# A Nanobody Against an ASCH Domain-Containing Protein

The target was an ASCH domain-containing protein, and the sequence used may represent just one domain of it.

Target sequence: MKILHLTIKKKWFDLIASGKKTMEYRENKPYWQKRLLNGETPKVFNFVRFKNGYGNVPVMDVEFKGITFTNPTWCIPANGEIITGSTIVVKLGMVLNINVPGA

Starting nanobody (VHH): QVQLVESGGGLVQAGGSLRLSCAASGSISGFLGVGWYRQAPGKQRELVAAILVEGDTEYADSVKGRFTISRDNAKNTVYLQMNSLKPGDTAVYYCNLEVERDGKLYPYWGQGTQVTVSS

Backbone model:
């Protein structure tokens, strides 16, 4: 089983949890190329596991729908997300579960 | 295996400053972020500041505007600049590194460094 672990800000976590955000963006640079690609070929994951910030925080599993590339010169106005330049896109499907840390 | 070494703690007067360092040795591919925690006697360990791999930072409300987390990738080192220190900041400060490897999440902890703020 291959899980892509991502840690994101609460704002983006909440938008994904509500279904309003279905794309996750990362700069197309060596760190993310190693995390998301085999050479130039997109990796395949069983699902994406998002952490709502750092540490012992809520976690959300979301369907992985593939990796693609974009090179926009504008932002996405609806959610305030700024996407410019060469970018790796992680496509998201349904929210599979949300686990909130507890005792 | 990753080892973390904290340094920079000590005794300082209220209103003073310290810079904590967390140096990592070993392989850190798959690094997700670094967090600084603190634990005062009789209290639970609390997250103070964190820096994510993409550069985003988080701060506890009690330290916002006073503490700054930063990262030097060339040295595999994360810093916590602590300004305007208060006696309530007295604690052992711990560095925590989160790493993803082979689809699993691994935490690494330092041994801690004591910070004491005298009034």
């Amino acid at each position: 089983m291959k899980i892509l672990h991502l840690t994101i800000k609460k704002k983006w976590f909440d938008l994904i949890a509500s279904g309003k955000k279905t794309m996750e963006y990362r700069e197309n640079k060596p760190y993310w190329q190693k995390r998301l690609l085999n050479g130039e070929t997109p990796k395949v994951f069983n699902f994406v596991r998002f952490k709502n910030g750092y540490g012992n925080v809520p976690v959300m599993d979301v369907e992985f729908k593939g990796i693609t590339f974009t090179n926009p010169t504008w932002c996405i106005p609806a959610n305030g997300e700024i996407i410019t330049g060469s970018t790796i896109v992680v496509k998201l499907g349904m929210v599979l579960n949300i686990n909130v840390p507890g005792a | 295996q990753v080892q973390l070494v904290e340094s920079g703690g000590g005794l300082v007067q209220a209103g003073g400053s310290l810079r904590l360092s967390c140096a990592a040795s070993g392989s850190i591919s798959g690094f997700l972020g670094v967090g600084w925690y603190r634990q005062a006697p009789g209290k639970q360990r609390e997250l103070v500041a964190a820096i994510l791999v993409e550069g985003d930072t988080e701060y506890a409300d009690s330290v916002k505007g006073r503490f700054t987390i930063s990262r030097d990738n060339a040295k595999n080192t994360v810093y916590l600049q602590m300004n305007s220190l208060k006696p309530g900041d007295t604690a052992v400060y711990y560095c925590n590194l989160e790493v993803e490897r082979d689809g699993k999440l691994y935490p690494y902890w330092g041994q801690g460094t004591q910070v004491t703020v005298s009034s």

The site spanned the target's strand around His5 and Thr7, a helix carrying Tyr31, Trp32, Lys34 and Arg35, and Lys51 with the following loop around Tyr54. At the start, binder residues from the framework and all three CDR loops surrounded that Tyr54.

All structures and effects described here came from computational modelling and remain unverified by experiment. Residues are numbered sequentially along each chain, not by an antibody scheme. Each design added mutations to the template, the best binder up to that point.

## The target's helix and Tyr54 loop

The first design combined G30R and V53P, and predicted binding worsened sharply. Binder Gly30 had grazed the target's Tyr31 and Arg35, while Val53 had rested against its Tyr31 and Trp32. The variant could not be placed reliably. Arginine might have been repelled by Arg35, or proline might have distorted CDR2, but the two effects could not be separated.

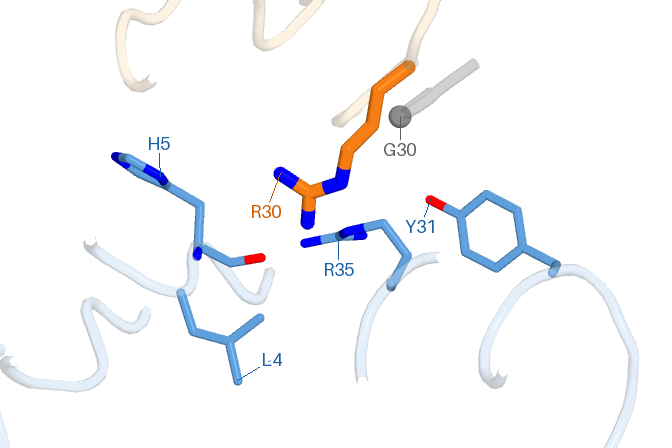
G30R near target Leu4, His5, Tyr31 and Arg35, with the variant laid onto the earlier pose (old side chain gray, new one orange, target residues blue). The close-ups each come from a single predicted structure, whose polar contacts are dashed; the discussion ignores those that don't recur across predictions.

Given E98M, modelled binding dropped. Binder Glu98 had formed a salt bridge with target Lys51 while lying against target Tyr54. With methionine, no dependable pose emerged, suggesting that a greasy, uncharged chain was a poor substitute beside the lysine.

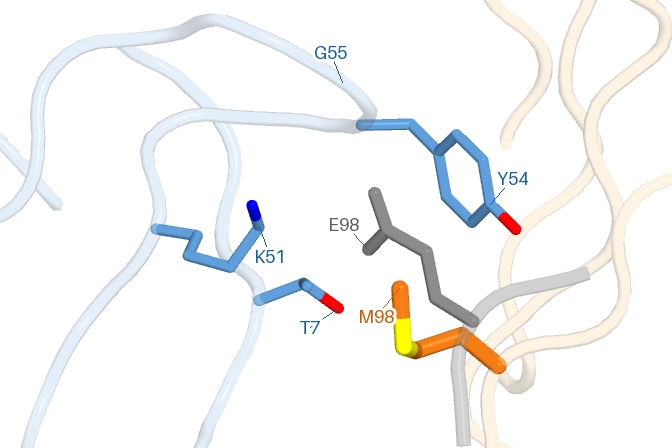
E98M with target Thr7, Lys51, Tyr54 and Gly55.

For V53Y with E58Q, the computed consequence was a large gain in complex formation. Binder Tyr53 leaned on target Tyr31, though without valine's contact to Trp32. Binder Gln58 kept glutamate's hydrogen bond to the backbone of target Tyr54 and lay against that residue instead of Gly53. Elsewhere, binder Ser29 gained a hydrogen bond to target Lys34, and binder Gly103 paired backbones with target Ile3. Either mutation could have contributed, and both entered the template.

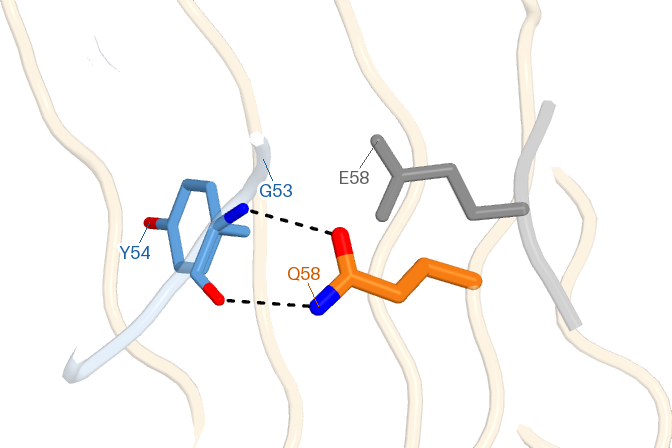
E58Q with target Gly53 and Tyr54.

## The edge of the strand and the face of the helix

The predicted affinity of the G103D design came out behind the template's. Binder Gly103 had hydrogen-bonded to the backbone of target Ile3, whereas aspartate touched target Lys2 and bonded through its backbone to His5. New contacts elsewhere, including binder Leu52 with target Ile8, did not compensate. Glycine's flexibility may have allowed a better backbone fit along the strand.

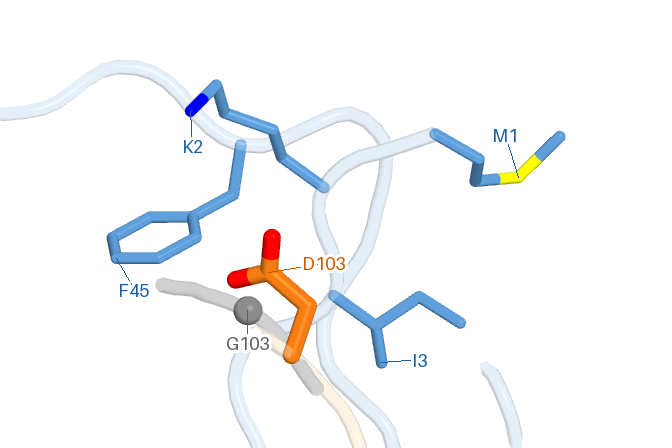
G103D with target Met1, Lys2, Ile3 and Phe45.

Next came Y53L, and expected binding worsened greatly. Binder Tyr53 had lain against target Tyr31, but the leucine variant found no convincing placement. A flat ring plausibly suited this aromatic patch better than leucine's branched tip.

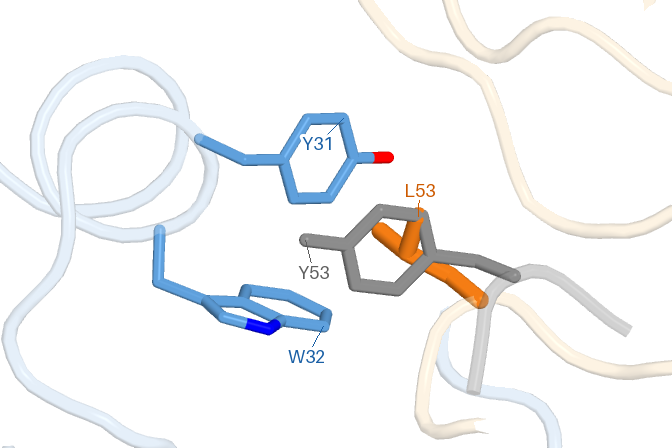
Y53L with target Tyr31 and Trp32.

With S29V and Y53V together, predicted binding fell. Binder Val29 could not reproduce serine's hydrogen bond to target Lys34 and only brushed it, while Val53 touched both target Tyr31 and Trp32. Binder Asp56 lost its salt bridge to target Lys9, and the backbone pairing with target Ile3 disappeared. Added contacts along the helix did not offset these changes, and neither mutation could be blamed alone.

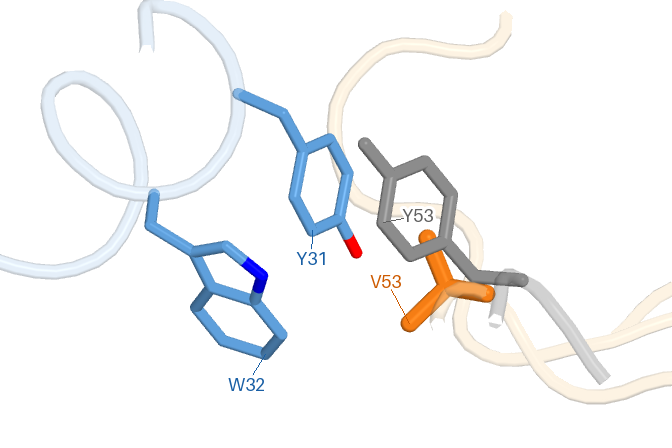
Y53V with target Tyr31 and Trp32.

S29Y brought a computed gain in complex formation. Binder Ser29 had both touched and hydrogen-bonded to target Lys34, and tyrosine kept the contact without the bond. A broad ring can cover a lysine's long hydrocarbon stem, which may have been worth more than an exposed hydrogen bond. Tyr29 joined the template.

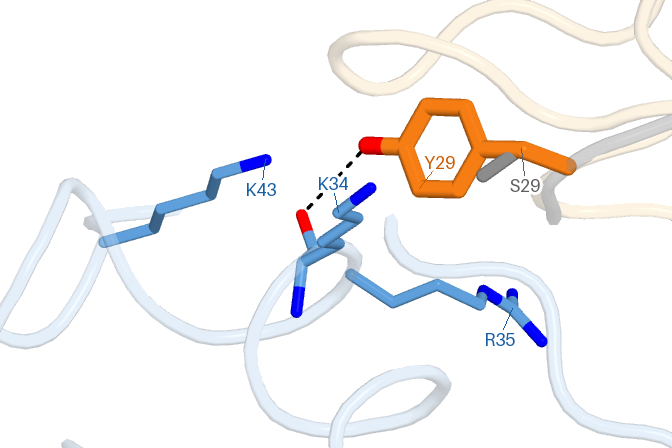
S29Y with target Lys34, Arg35 and Lys43.

## Charged and nonpolar contacts of CDR2 and CDR3

The modelled affinity of the D56Q design came out about even with the template's. Binder Asp56 had formed a salt bridge with target Lys9, which glutamine hardly reached. The bridge from binder Glu98 to target Lys51 also vanished, while binder Tyr29 gained hydrogen bonds to the backbone of target Pro30 and Tyr31. These changes may have balanced out, and the template stayed as it was.

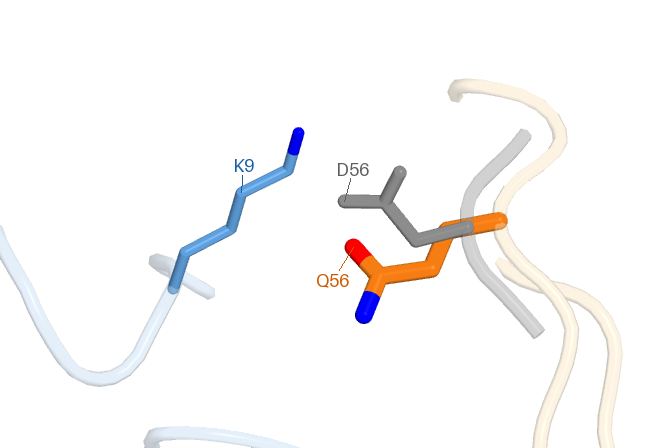
D56Q with target Lys9.

When the mutation was E98L, predicted binding worsened severely. Glutamate had engaged target Lys51 and Tyr54, and leucine, like methionine, left the pose uncertain. This position seemed to resist nonpolar side chains. The missing salt bridge was probably only part of the reason, since the D56Q design had lost it with no net penalty.

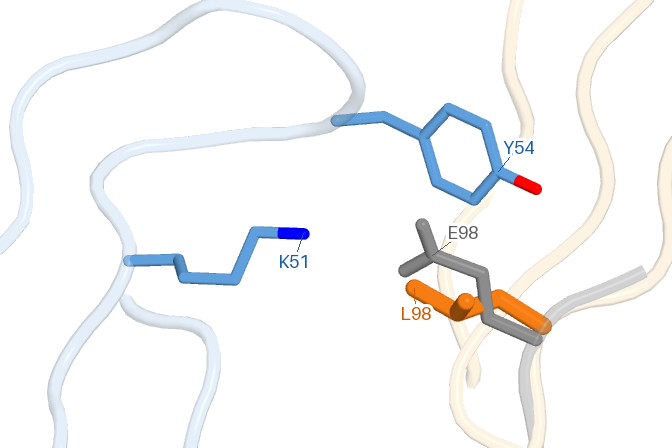
E98L near target Lys51 and Tyr54, with the variant laid onto the earlier pose.

Given L52D, computed binding declined. Binder Leu52 had nestled against target Thr7 and Tyr54, but aspartate only skimmed Thr7. Binder Tyr53 gained a hydrogen bond to the Thr7 backbone, while binder Glu98 and Leu105 lost their holds on target Lys51 and His5, respectively. A short, charged group probably could not replace leucine's nonpolar cover.

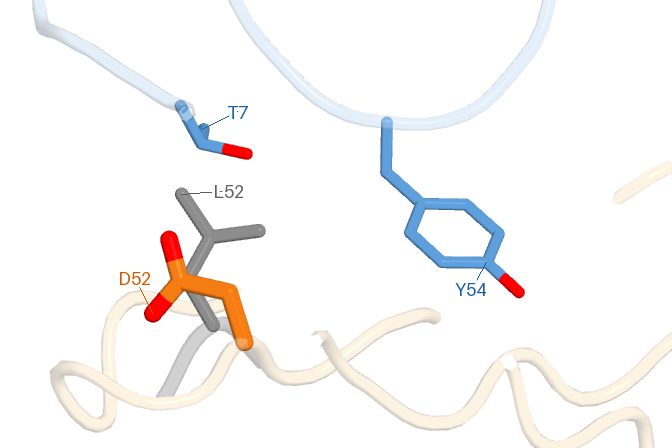
L52D with target Thr7 and Tyr54.

V99L with E100D made little difference to predicted complex formation. Neither residue at binder position 99 touched the target consistently. Asp100 preserved glutamate's hydrogen bonds to target His5 and its salt bridge to Arg35, but no longer reached Leu4, and binder Gly35 lost its bond to target Tyr54. Either acid appeared adequate, and neither mutation was kept.

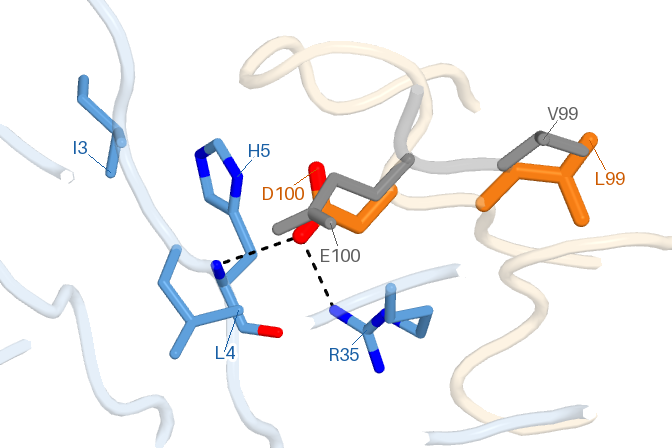
E100D and V99L with target Ile3, Leu4, His5 and Arg35.

## Around the target's aromatic residues

Y53L, now tested alongside binder Tyr29, came out far behind the template in expected affinity. Here tyrosine and leucine both contacted target Tyr31 and Trp32, although binder Glu100 lost a hydrogen bond to target His5. The contacts hardly explained so large a loss, but it agreed with a preference for a ring.

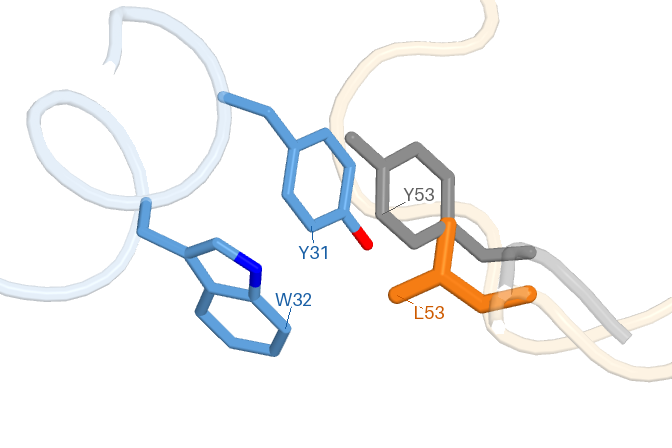
Y53L with target Tyr31 and Trp32.

Another design paired Y53F with E98Q, and modelled binding worsened. Binder Phe53 retained the contacts with target Tyr31 and Trp32. Gln98 stayed against target Tyr54 but could not form a salt bridge with Lys51. The cost might have come from the missing charge, the missing tyrosine hydroxyl, or both.

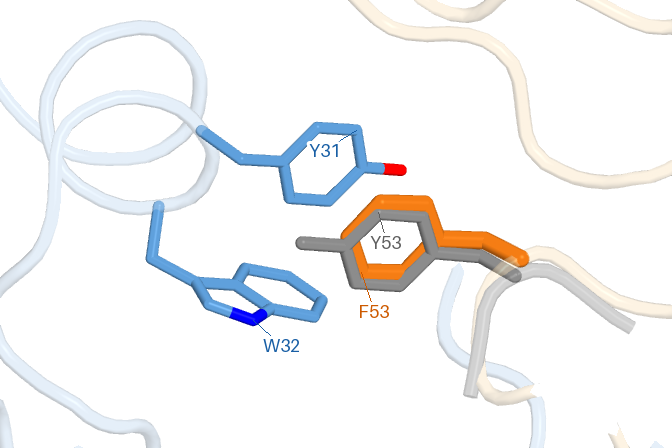
Y53F with target Tyr31 and Trp32.

With G30S and N96Y, predicted binding dropped. Binder Ser30 made firmer contact with target Arg35 than glycine had. Tyr96, however, merely rested against target Tyr54, where asparagine had made hydrogen bonds. Binder Gly35 and Tyr37 also lost hold of Tyr54, and binder Glu100 lost its bond to the target His5 backbone. The extra ring may have crowded the pocket, though its effect was not isolated.

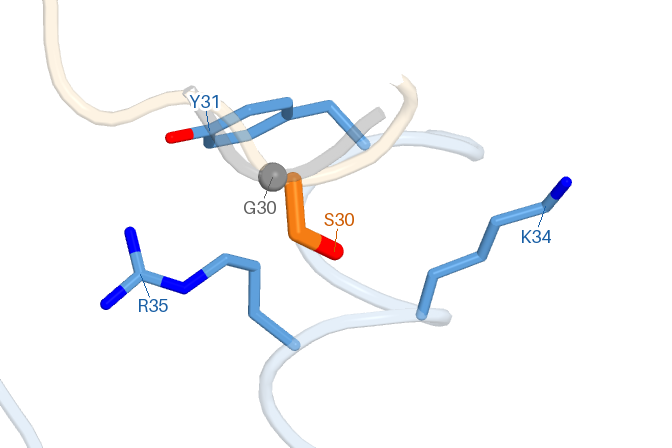
G30S with target Tyr31, Lys34 and Arg35.

For F31I with G33I, the computed result was a large loss in complex formation. The backbone of binder Phe31 had hydrogen-bonded to target Tyr31, and binder Gly33 had lightly touched target Tyr54. No trustworthy pose remained. Isoleucine branches close to the backbone, so either substitution might have reshaped CDR1.

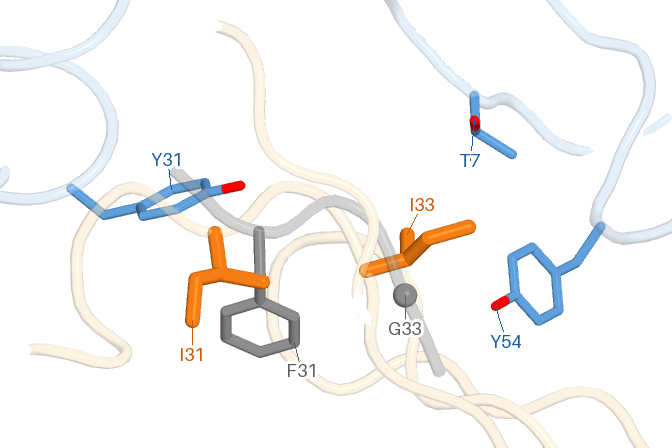
G33I and F31I with target Thr7, Tyr31 and Tyr54.

## The rim and centre of the interface

The design carrying D56Q and P107R came out ahead of the template in predicted affinity. Binder Gln56 again gave up the salt bridge to target Lys9, and neither proline nor arginine at 107 made lasting target contact. Binder Glu100 lost a hydrogen bond to target His5, so the contacts did not explain the gain. Since D56Q alone had been neutral, P107R or the combination probably helped indirectly. Both were carried forward.

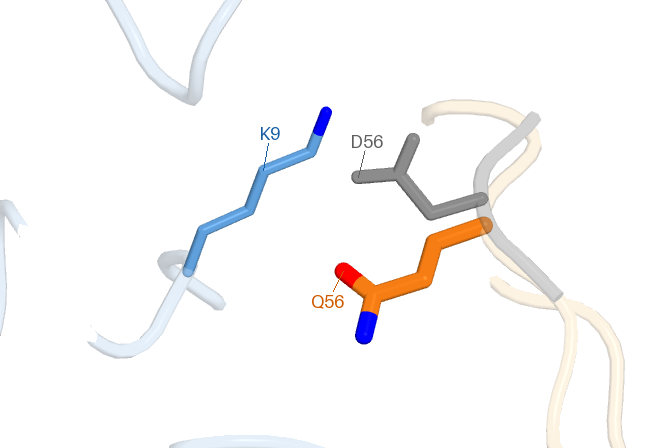
D56Q with target Lys9.

When the mutations were G33I and Q58M, expected binding worsened sharply. The nanobody adopted a different pose. Binder Ile33 met target Trp12, whereas glycine had sat by Tyr54, and Met58 grazed target Lys20, whereas glutamine had bonded to the Tyr54 backbone. Added bulk at 33 or the loss of a polar group at 58 could have dislodged the binder.

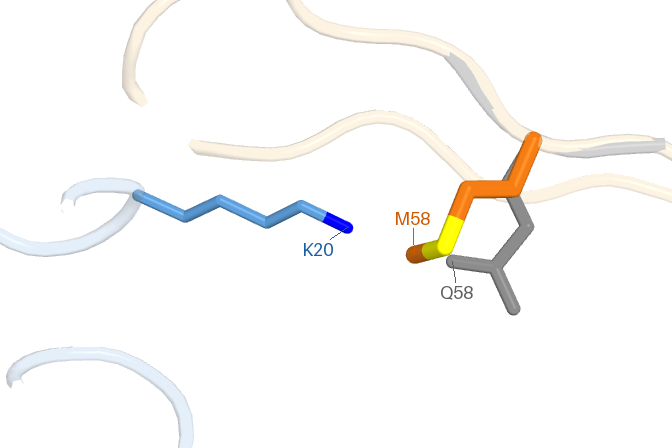
Q58M near target Lys20, with the old binder laid onto the new pose.

## What the predictions favored

The best design carried S29Y, V53Y, D56Q, E58Q and P107R. It had a confidently modelled interface and was predicted to bind far better than the starting nanobody.

Final sequence: QVQLVESGGGLVQAGGSLRLSCAASGSIYGFLGVGWYRQAPGKQRELVAAILYEGQTQYADSVKGRFTISRDNAKNTVYLQMNSLKPGDTAVYYCNLEVERDGKLYRYWGQGTQVTVSS

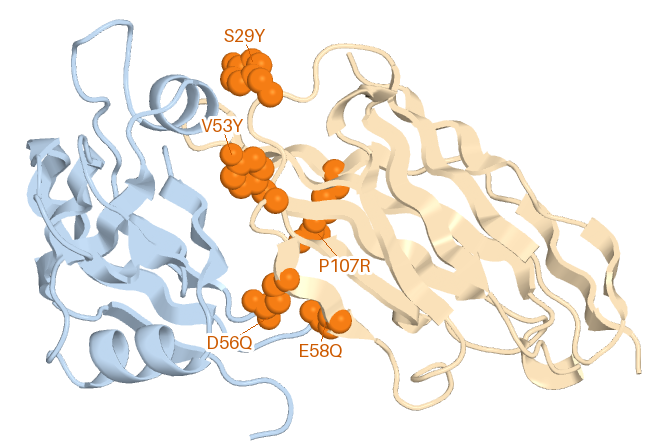
The whole final complex, with the target pale blue, the binder pale orange and side chains that differ from the start as orange spheres.

The predictions favored enclosing target Tyr54 with the binder's Tyr37, Leu47, Ala50 and Leu52, supported by hydrogen bonds from the Gly35 backbone, Asn96 and Gln58. Along the target's helix they favored binder tyrosines, at 53 against Tyr31 and Trp32 and at 29 against Lys34. In CDR3 they favored glutamate at 98 facing target Lys51, an acid at 100 facing His5 and Arg35, and glycine at 103 pairing with Ile3. Binder Asp102 also bridged to target Lys43 and Leu105 covered His5, though neither was varied. The salt bridge to target Lys9 appeared dispensable.

On the binder, the predictions argued against leucine at 53, methionine or leucine at 98, and aspartate at 52 or 103. Bulky replacements at 33 and 96, close to target Tyr54, also looked unfavorable, although they were tested only alongside other mutations.